# Side-chain swaps in a minibinder against a Bacillota sigma subunit

An arginine near the N-terminus of the target, an RNA polymerase sigma subunit from Bacillota, stood out in the binding site because it lay against another arginine on the 94-residue starting minibinder. All structures and effects on binding described here were computed predictions, not measurements.

Target sequence: MDEIYQKYARFVYRYLLSLGACEDVAEEVMQETFYQAVHSLHTYKGESKLSTWLCAIARNQYAKYRRKNPEHVPFDESFMAGSISDPNSRVDLLRKMQILSSVSREIMYLRVYGNLSFRQIGEVLGISENTARVTYYRAREKLRKEMEENGRE

Starting binder: SRRETMRALEQLYRIYRDIKDNFGLTSDELARRMVAFLGEPREKRLAVEAVAILERYERGEVTEEDLERVRRHAEEYLAVLLAYQLYLHIYYDD

Modelled complex:
Amino acid sequence: MDEIYQKYARFVYRYLLSLGACEDVAEEVMQETFYQAVHSLHTYKGESKLSTWLCAIARNQYAKYRRKNPEHVPFDESFMAGSISDPNSRVDLLRKMQILSSVSREIMYLRVYGNLSFRQIGEVLGISENTARVTYYRAREKLRKEMEENGRE
Amino acid sequence: SRRETMRALEQLYRIYRDIKDNFGLTSDELARRMVAFLGEPREKRLAVEAVAILERYERGEVTEEDLERVRRHAEEYLAVLLAYQLYLHIYYDD
């Protein structure tokens, strides 16, 4: 487990940020994710990538955290560090992720930063591979349009 | 701390490798394309610095100056890399 933690802890942490967790919550839920992974490792059949399995656990642990902490509102901009201040900057593209629904943003993160296939994304989210694919390409097109409109103005 | 700086460097490196492996880019191509993508002079400098540091890290040649730059600028380096990675997927992911 220590080797798996070293390899995947930061990936799980970033995934939790993409779900709207602030840094402290993402760290706490990430630790709980690996605690649960240790105690559930015998149920892992190797049918999916370990990263996909860990994301599924993390998603469930964050949902549990939110139910226990209803005052916590997912922060749509937590994925974006506060260092991005210029709306005309191309780095502002990270902030534009906020125009996406939470599910679309999650799919974008899993595809772009998680390097997951659409089948794997479907497994994490409990949706079909085709639904994940369609949602990703629609989200991508929405971001492309937003970039092009702001770049002209 | 030095340990925190090394963790940041490792995070940056994985993103850098993901970009290069997914899109078949050399370090020079990555730096050049990031500079072309980024509009602000400061962001261009951050991109050039980050890629240079990560190329040295890959060769086991990272310097104390590199570590100090990572300590000071890790979040800014992260932002330019993540923005460019997203840009590549928006325009070049088949």

Each candidate carried two swaps and was compared with its parent, the best design up to that point.

## 1. H89L and Y91Q

In the binder's fourth helix, His89 rested on target Val112, and Tyr91 on target Arg144 and Met147. With H89L and Y91Q installed, the candidate was predicted to be a far inferior binder and was dropped. No reliable bound arrangement emerged. Lost ring packing may have been responsible, but neither swap was tested alone.

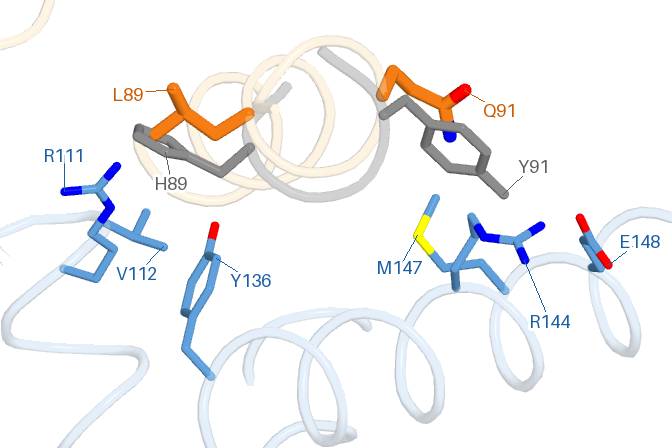
H89L and Y91Q near target Val112, Arg144 and Met147, with old side chains gray, new ones orange and target residues blue. Only one of the repeated predictions is pictured each time, with dashes for its possible hydrogen bonds; the text follows the consensus of the predictions, so the two can differ.

## 2. E10P and D93E

Binder Glu10, in the first helix, grazed target Arg10. Asp93, in the binder's tail, formed a salt bridge with target Arg111 and hydrogen bonds with Tyr136 and Arg140. With E10P and D93E, the candidate was expected to bind better and became the parent. Pro10 packed against target Gln6, while Glu93 kept the salt bridge and added packing on Tyr136. Proline may have suited the start of the helix, although either swap could have supplied the gain.

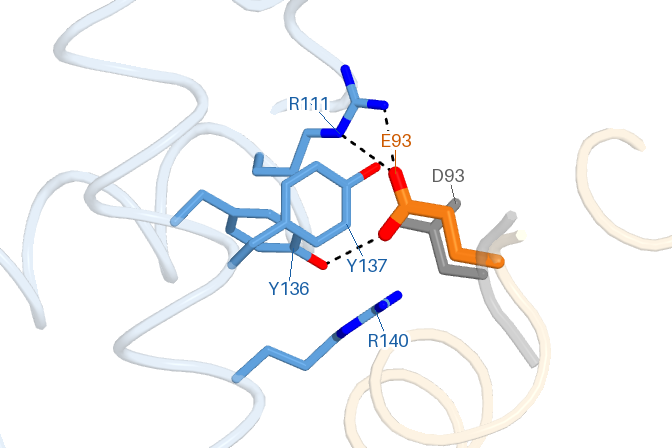
D93E beside target Arg111, Tyr136 and Arg140.

## 3. N22Q and H89Y

Binder Asn22, in the first helix, hydrogen-bonded to target Asn115, and His89 contacted target Val112 and Arg140. The predicted affinity of the N22Q and H89Y candidate stayed about level with that of the parent, which was retained. Gln22 lost the hydrogen bond, whereas Tyr89 kept both histidine contacts, suggesting that another ring was acceptable there.

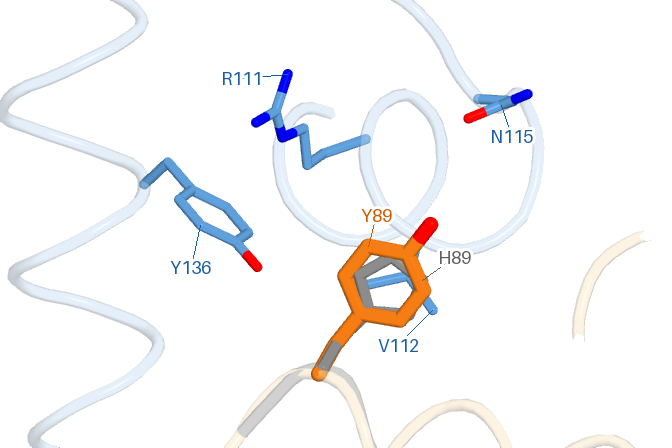
H89Y near target Arg111, Val112 and Tyr136.

## 4. L82E and D94Q

Binder Leu82, in the fourth helix, lay against target Arg14, Leu94 and Tyr113, while the terminal Asp94 brushed target Tyr137. Modelled binding improved with L82E and D94Q, and both were carried forward. Glu82 retained the Leu94 and Tyr113 contacts and formed a salt bridge with target Arg10. The Gln94 backbone hydrogen-bonded to Tyr137. Glutamate plausibly fitted because its methylene groups could pack while its carboxylate met a positive charge.

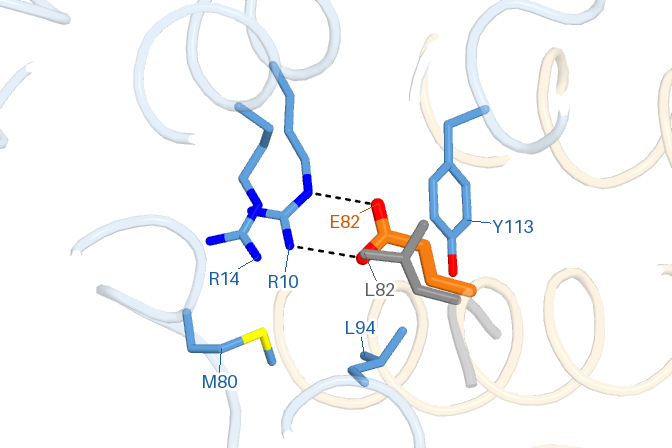
L82E among target Arg10, Arg14, Leu94 and Tyr113.

## 5. E76D and L86V

In the binder's fourth helix, Glu76 scarcely reached target Ile84, whereas Leu86 sat among target Leu93, Met97, Met108 and Val112. E76D and L86V left the predicted hold on the target far looser and were discarded. Asp76 had no lasting contact, and Val86 touched only target Leu93 and Tyr113. The shorter, β-branched valine probably underfilled this hydrophobic pocket, and both swaps may have weakened the helix.

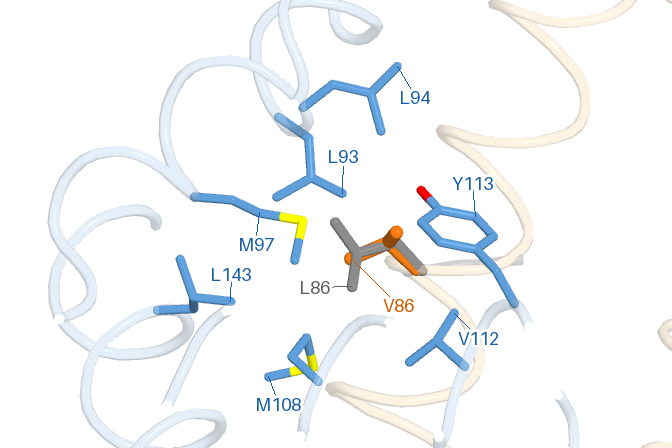
L86V among target Leu93, Met97, Met108 and Val112.

## 6. D18Y and E82I

Binder Asp18, in the first helix, lightly touched target Asn115, and Glu82 paired with target Arg10. The computed consequence of D18Y and E82I was a large loss in binding, so the parent stood. Tyr18 packed against Asn115. Ile82 kept the hydrophobic contacts but lacked the salt bridge, and the first helix lost contacts with target Gln6 and Lys7. The missing charge probably contributed, as the bulky tyrosine may have.

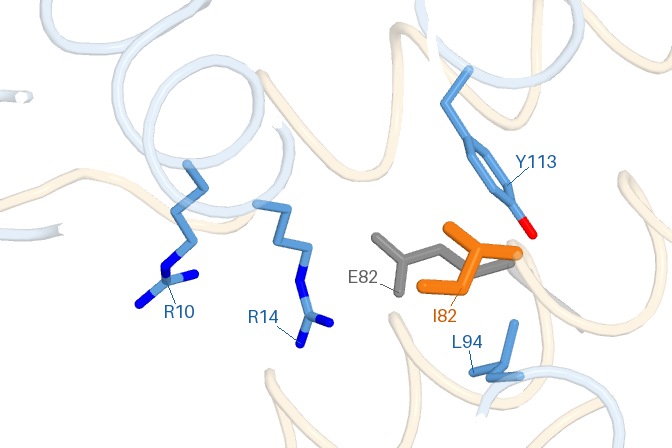
E82I near target Arg10, Leu94 and Tyr113.

## 7. Q11E and R14I

In the binder's first helix, Gln11 hydrogen-bonded to the backbone of target Gln6. Binder Arg14 bonded to the backbones of target Lys7 and Tyr113 and lay against Tyr8 and Phe11. With Q11E and R14I installed, the candidate was predicted to be an inferior binder and was set aside. Glu11 bonded instead to the backbone of target Arg10, and Ile14 merely packed against Lys7 and Tyr8. Losing an arginine that linked two target segments was a likely cost.

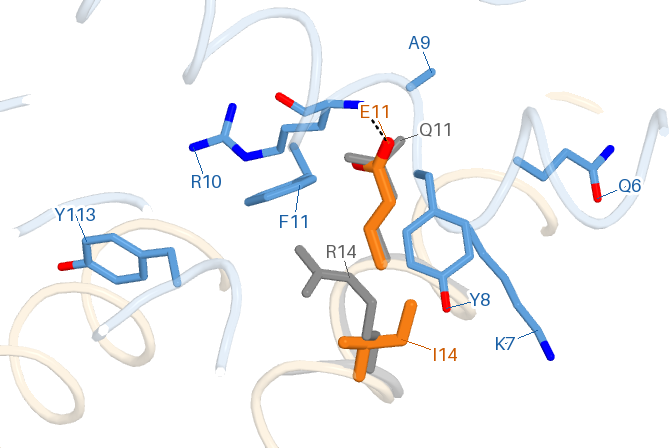
Q11E and R14I beside target Gln6, Lys7, Tyr8, Arg10 and Tyr113.

## 8. N22H and I90R

Binder Asn22 bonded to target Asn115, and Ile90, in the fourth helix, nestled among target Leu93, Arg140, Leu143, Arg144 and Met147. With N22H and I90R, the candidate was expected to bind far worse and was not kept. It could not be placed on the target with confidence. Arg90 probably brought unwelcome bulk and charge into a nonpolar pocket flanked by arginines.

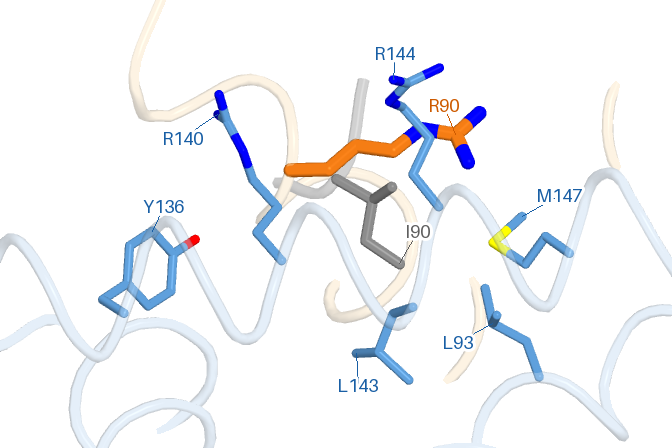
I90R laid onto the parent's pose, near target Leu93, Arg140, Leu143 and Arg144.

## 9. L78D and E93Q

Binder Leu78, in the fourth helix, leaned on target Arg10, and Glu93 paired with target Arg111. Predicted affinity with L78D and E93Q sank below that of the parent, which remained. Asp78 gained a salt bridge to Arg10, but binder Glu75 lost its own, and Gln93 gave up the one to Arg111. The added acid may simply have displaced an existing partner, though the two swaps' effects were not separated.

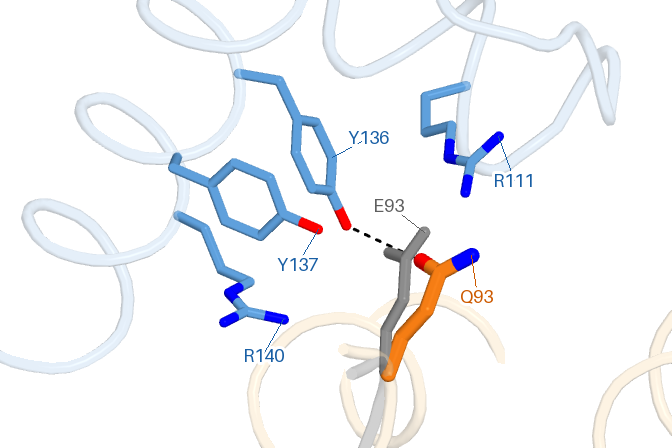
E93Q near target Arg111, Tyr136 and Arg140.

## 10. E82K and Q85N

Binder Glu82 paired with target Arg10, while Gln85, a helical turn away, packed against target Val112 and Tyr113. Modelled binding deteriorated with E82K and Q85N, and neither was kept. Lys82 sat near the like charge of target Arg14. Asn85 preserved a hydrogen bond to the Val112 backbone but lost the packing. Repulsion and shorter reach could both have mattered.

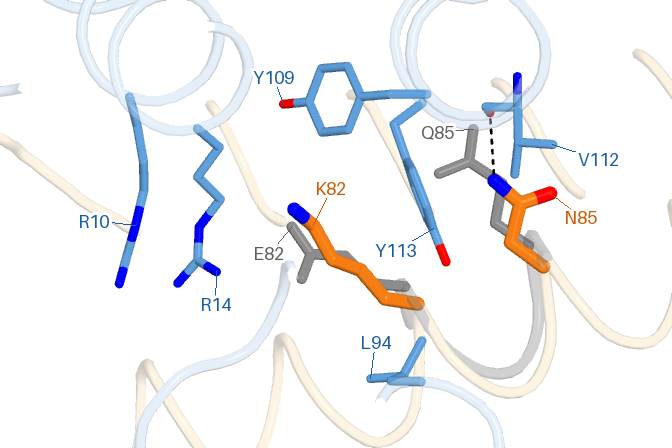
E82K and Q85N near target Arg10, Arg14, Val112 and Tyr113.

## 11. D18N and L38F

Binder Asp18 skimmed target Asn115, and Leu38, in a loop, skimmed target Arg90 and Val91. D18N and L38F left the predicted hold much as it was, and the parent was unchanged. Asn18 made only glancing contacts, while Phe38 settled against Arg90 and Val91. Extra packing from this loop apparently added little.

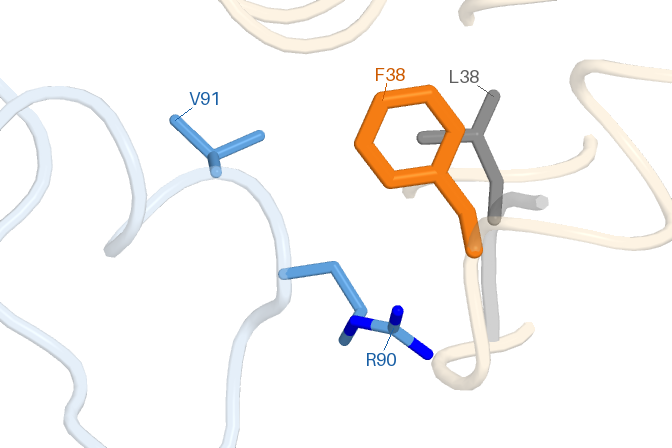
L38F beside target Arg90 and Val91.

## 12. D18N and L78F

Binder Asp18 was in marginal contact with target Asn115, and Leu78 rested on target Arg10. The computed consequence of D18N and L78F was a gain in binding, making this candidate the parent. Asn18 again made little contact, and Phe78 lay against Arg10. Since D18N had brought no gain alongside L38F, phenylalanine was the likelier contributor, perhaps because aromatic rings interact well with arginine's flat, charged end.

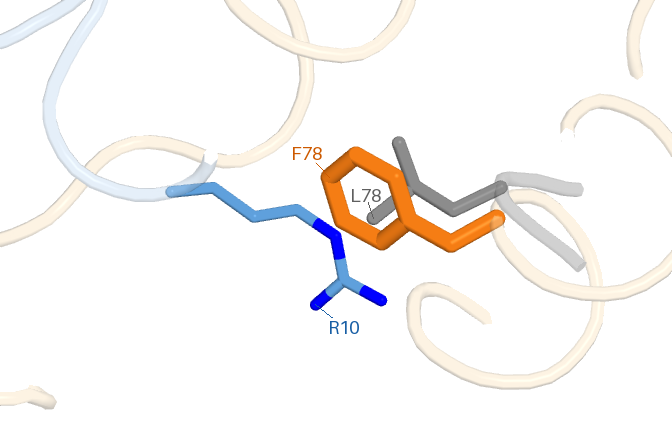
L78F beside target Arg10.

## 13. N22S and E82N

Binder Asn22 bonded to target Asn115, and Glu82 bridged to target Arg10. With N22S and E82N, the candidate was expected to bind worse and was dropped. Ser22 hardly reached Asn115, and Asn82 still touched target Leu94 and Tyr113 but formed no salt bridge. Either lost polar contact could have explained the decline.

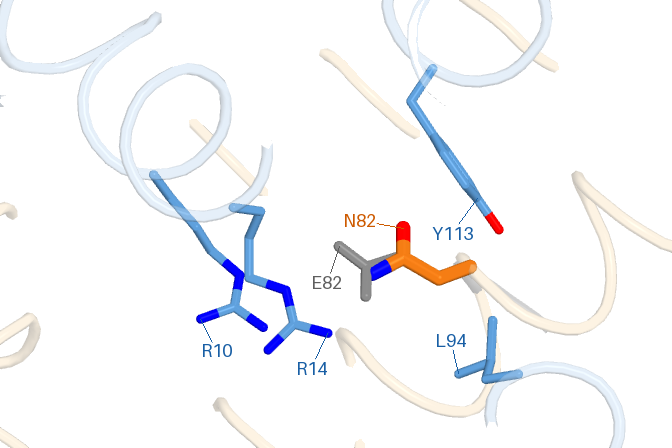
E82N among target Arg10, Leu94 and Tyr113.

## 14. E40R and E93P

Binder Glu40, in a loop, lay near the like-charged target Asp86, and Glu93 engaged target Arg111, Tyr136 and Arg140. Predicted affinity with E40R and E93P stayed roughly level, so the parent was retained. Arg40 formed a salt bridge with Asp86, while Pro93 only packed against Arg140. A gain may have offset a loss, or neither salt bridge mattered much.

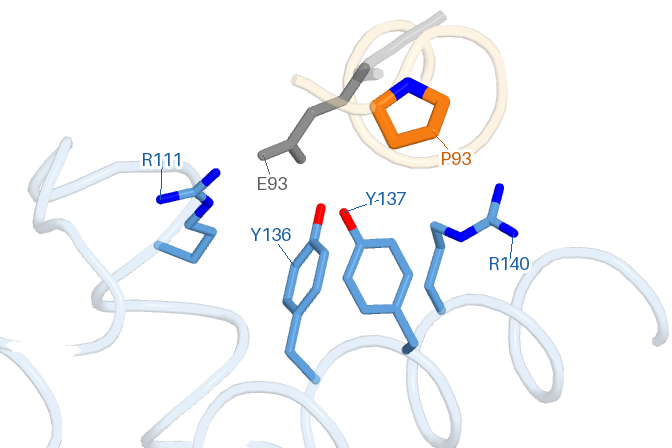
E93P near target Arg111, Tyr136 and Arg140.

## 15. Q85L and E93D

Binder Gln85 contacted target Val112 and Tyr113, and Glu93 contacted target Arg111, Tyr136 and Arg140. Modelled binding persisted essentially unchanged with Q85L and E93D, and neither was adopted. Leu85 kept the packing without the hydrogen bond, and Asp93 kept the polar contacts. This suggested that packing could suffice at position 85, and that candidate 2 owed more to E10P than to D93E.

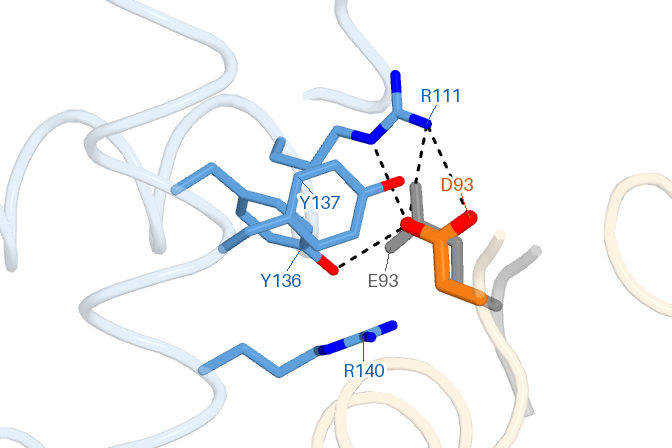
E93D beside target Arg111, Tyr136 and Arg140.

## The final design and the target's preferences

Candidate 12 was the best overall. It carried E10P, D18N, L78F, L82E, D93E and D94Q, and was predicted to bind far better than the start, with a confidently modelled interface.

Final binder: SRRETMRALPQLYRIYRNIKDNFGLTSDELARRMVAFLGEPREKRLAVEAVAILERYERGEVTEEDLERVRRHAEEYFAVLEAYQLYLHIYYEQ

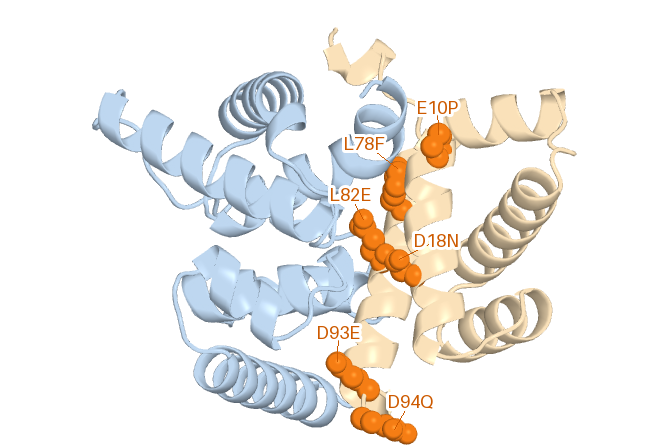
The final complex, with the target pale blue, the binder pale orange and side chains that differ from the start as orange spheres.

Because swaps came in pairs, preferences at single positions remained inferences. The predictions favored a hydrophobic core on the binder's fourth helix, with Leu86 reaching target Met97 and Met108, Ile90 against target Leu93 and Leu143, and rings at positions 89 and 91. Around target Arg10, they favored glutamate at binder position 82 and an aromatic ring at 78. In the binder's first helix, they favored Pro10 together with the hydrogen-bonding Gln11 and Arg14.

Binder position 85 accepted glutamine or leucine, and position 93 accepted either acid, or even proline alongside E40R. The predictions argued against a smaller side chain at 86, a positive charge at 90, removing both rings at 89 and 91, and giving up the acid at 82.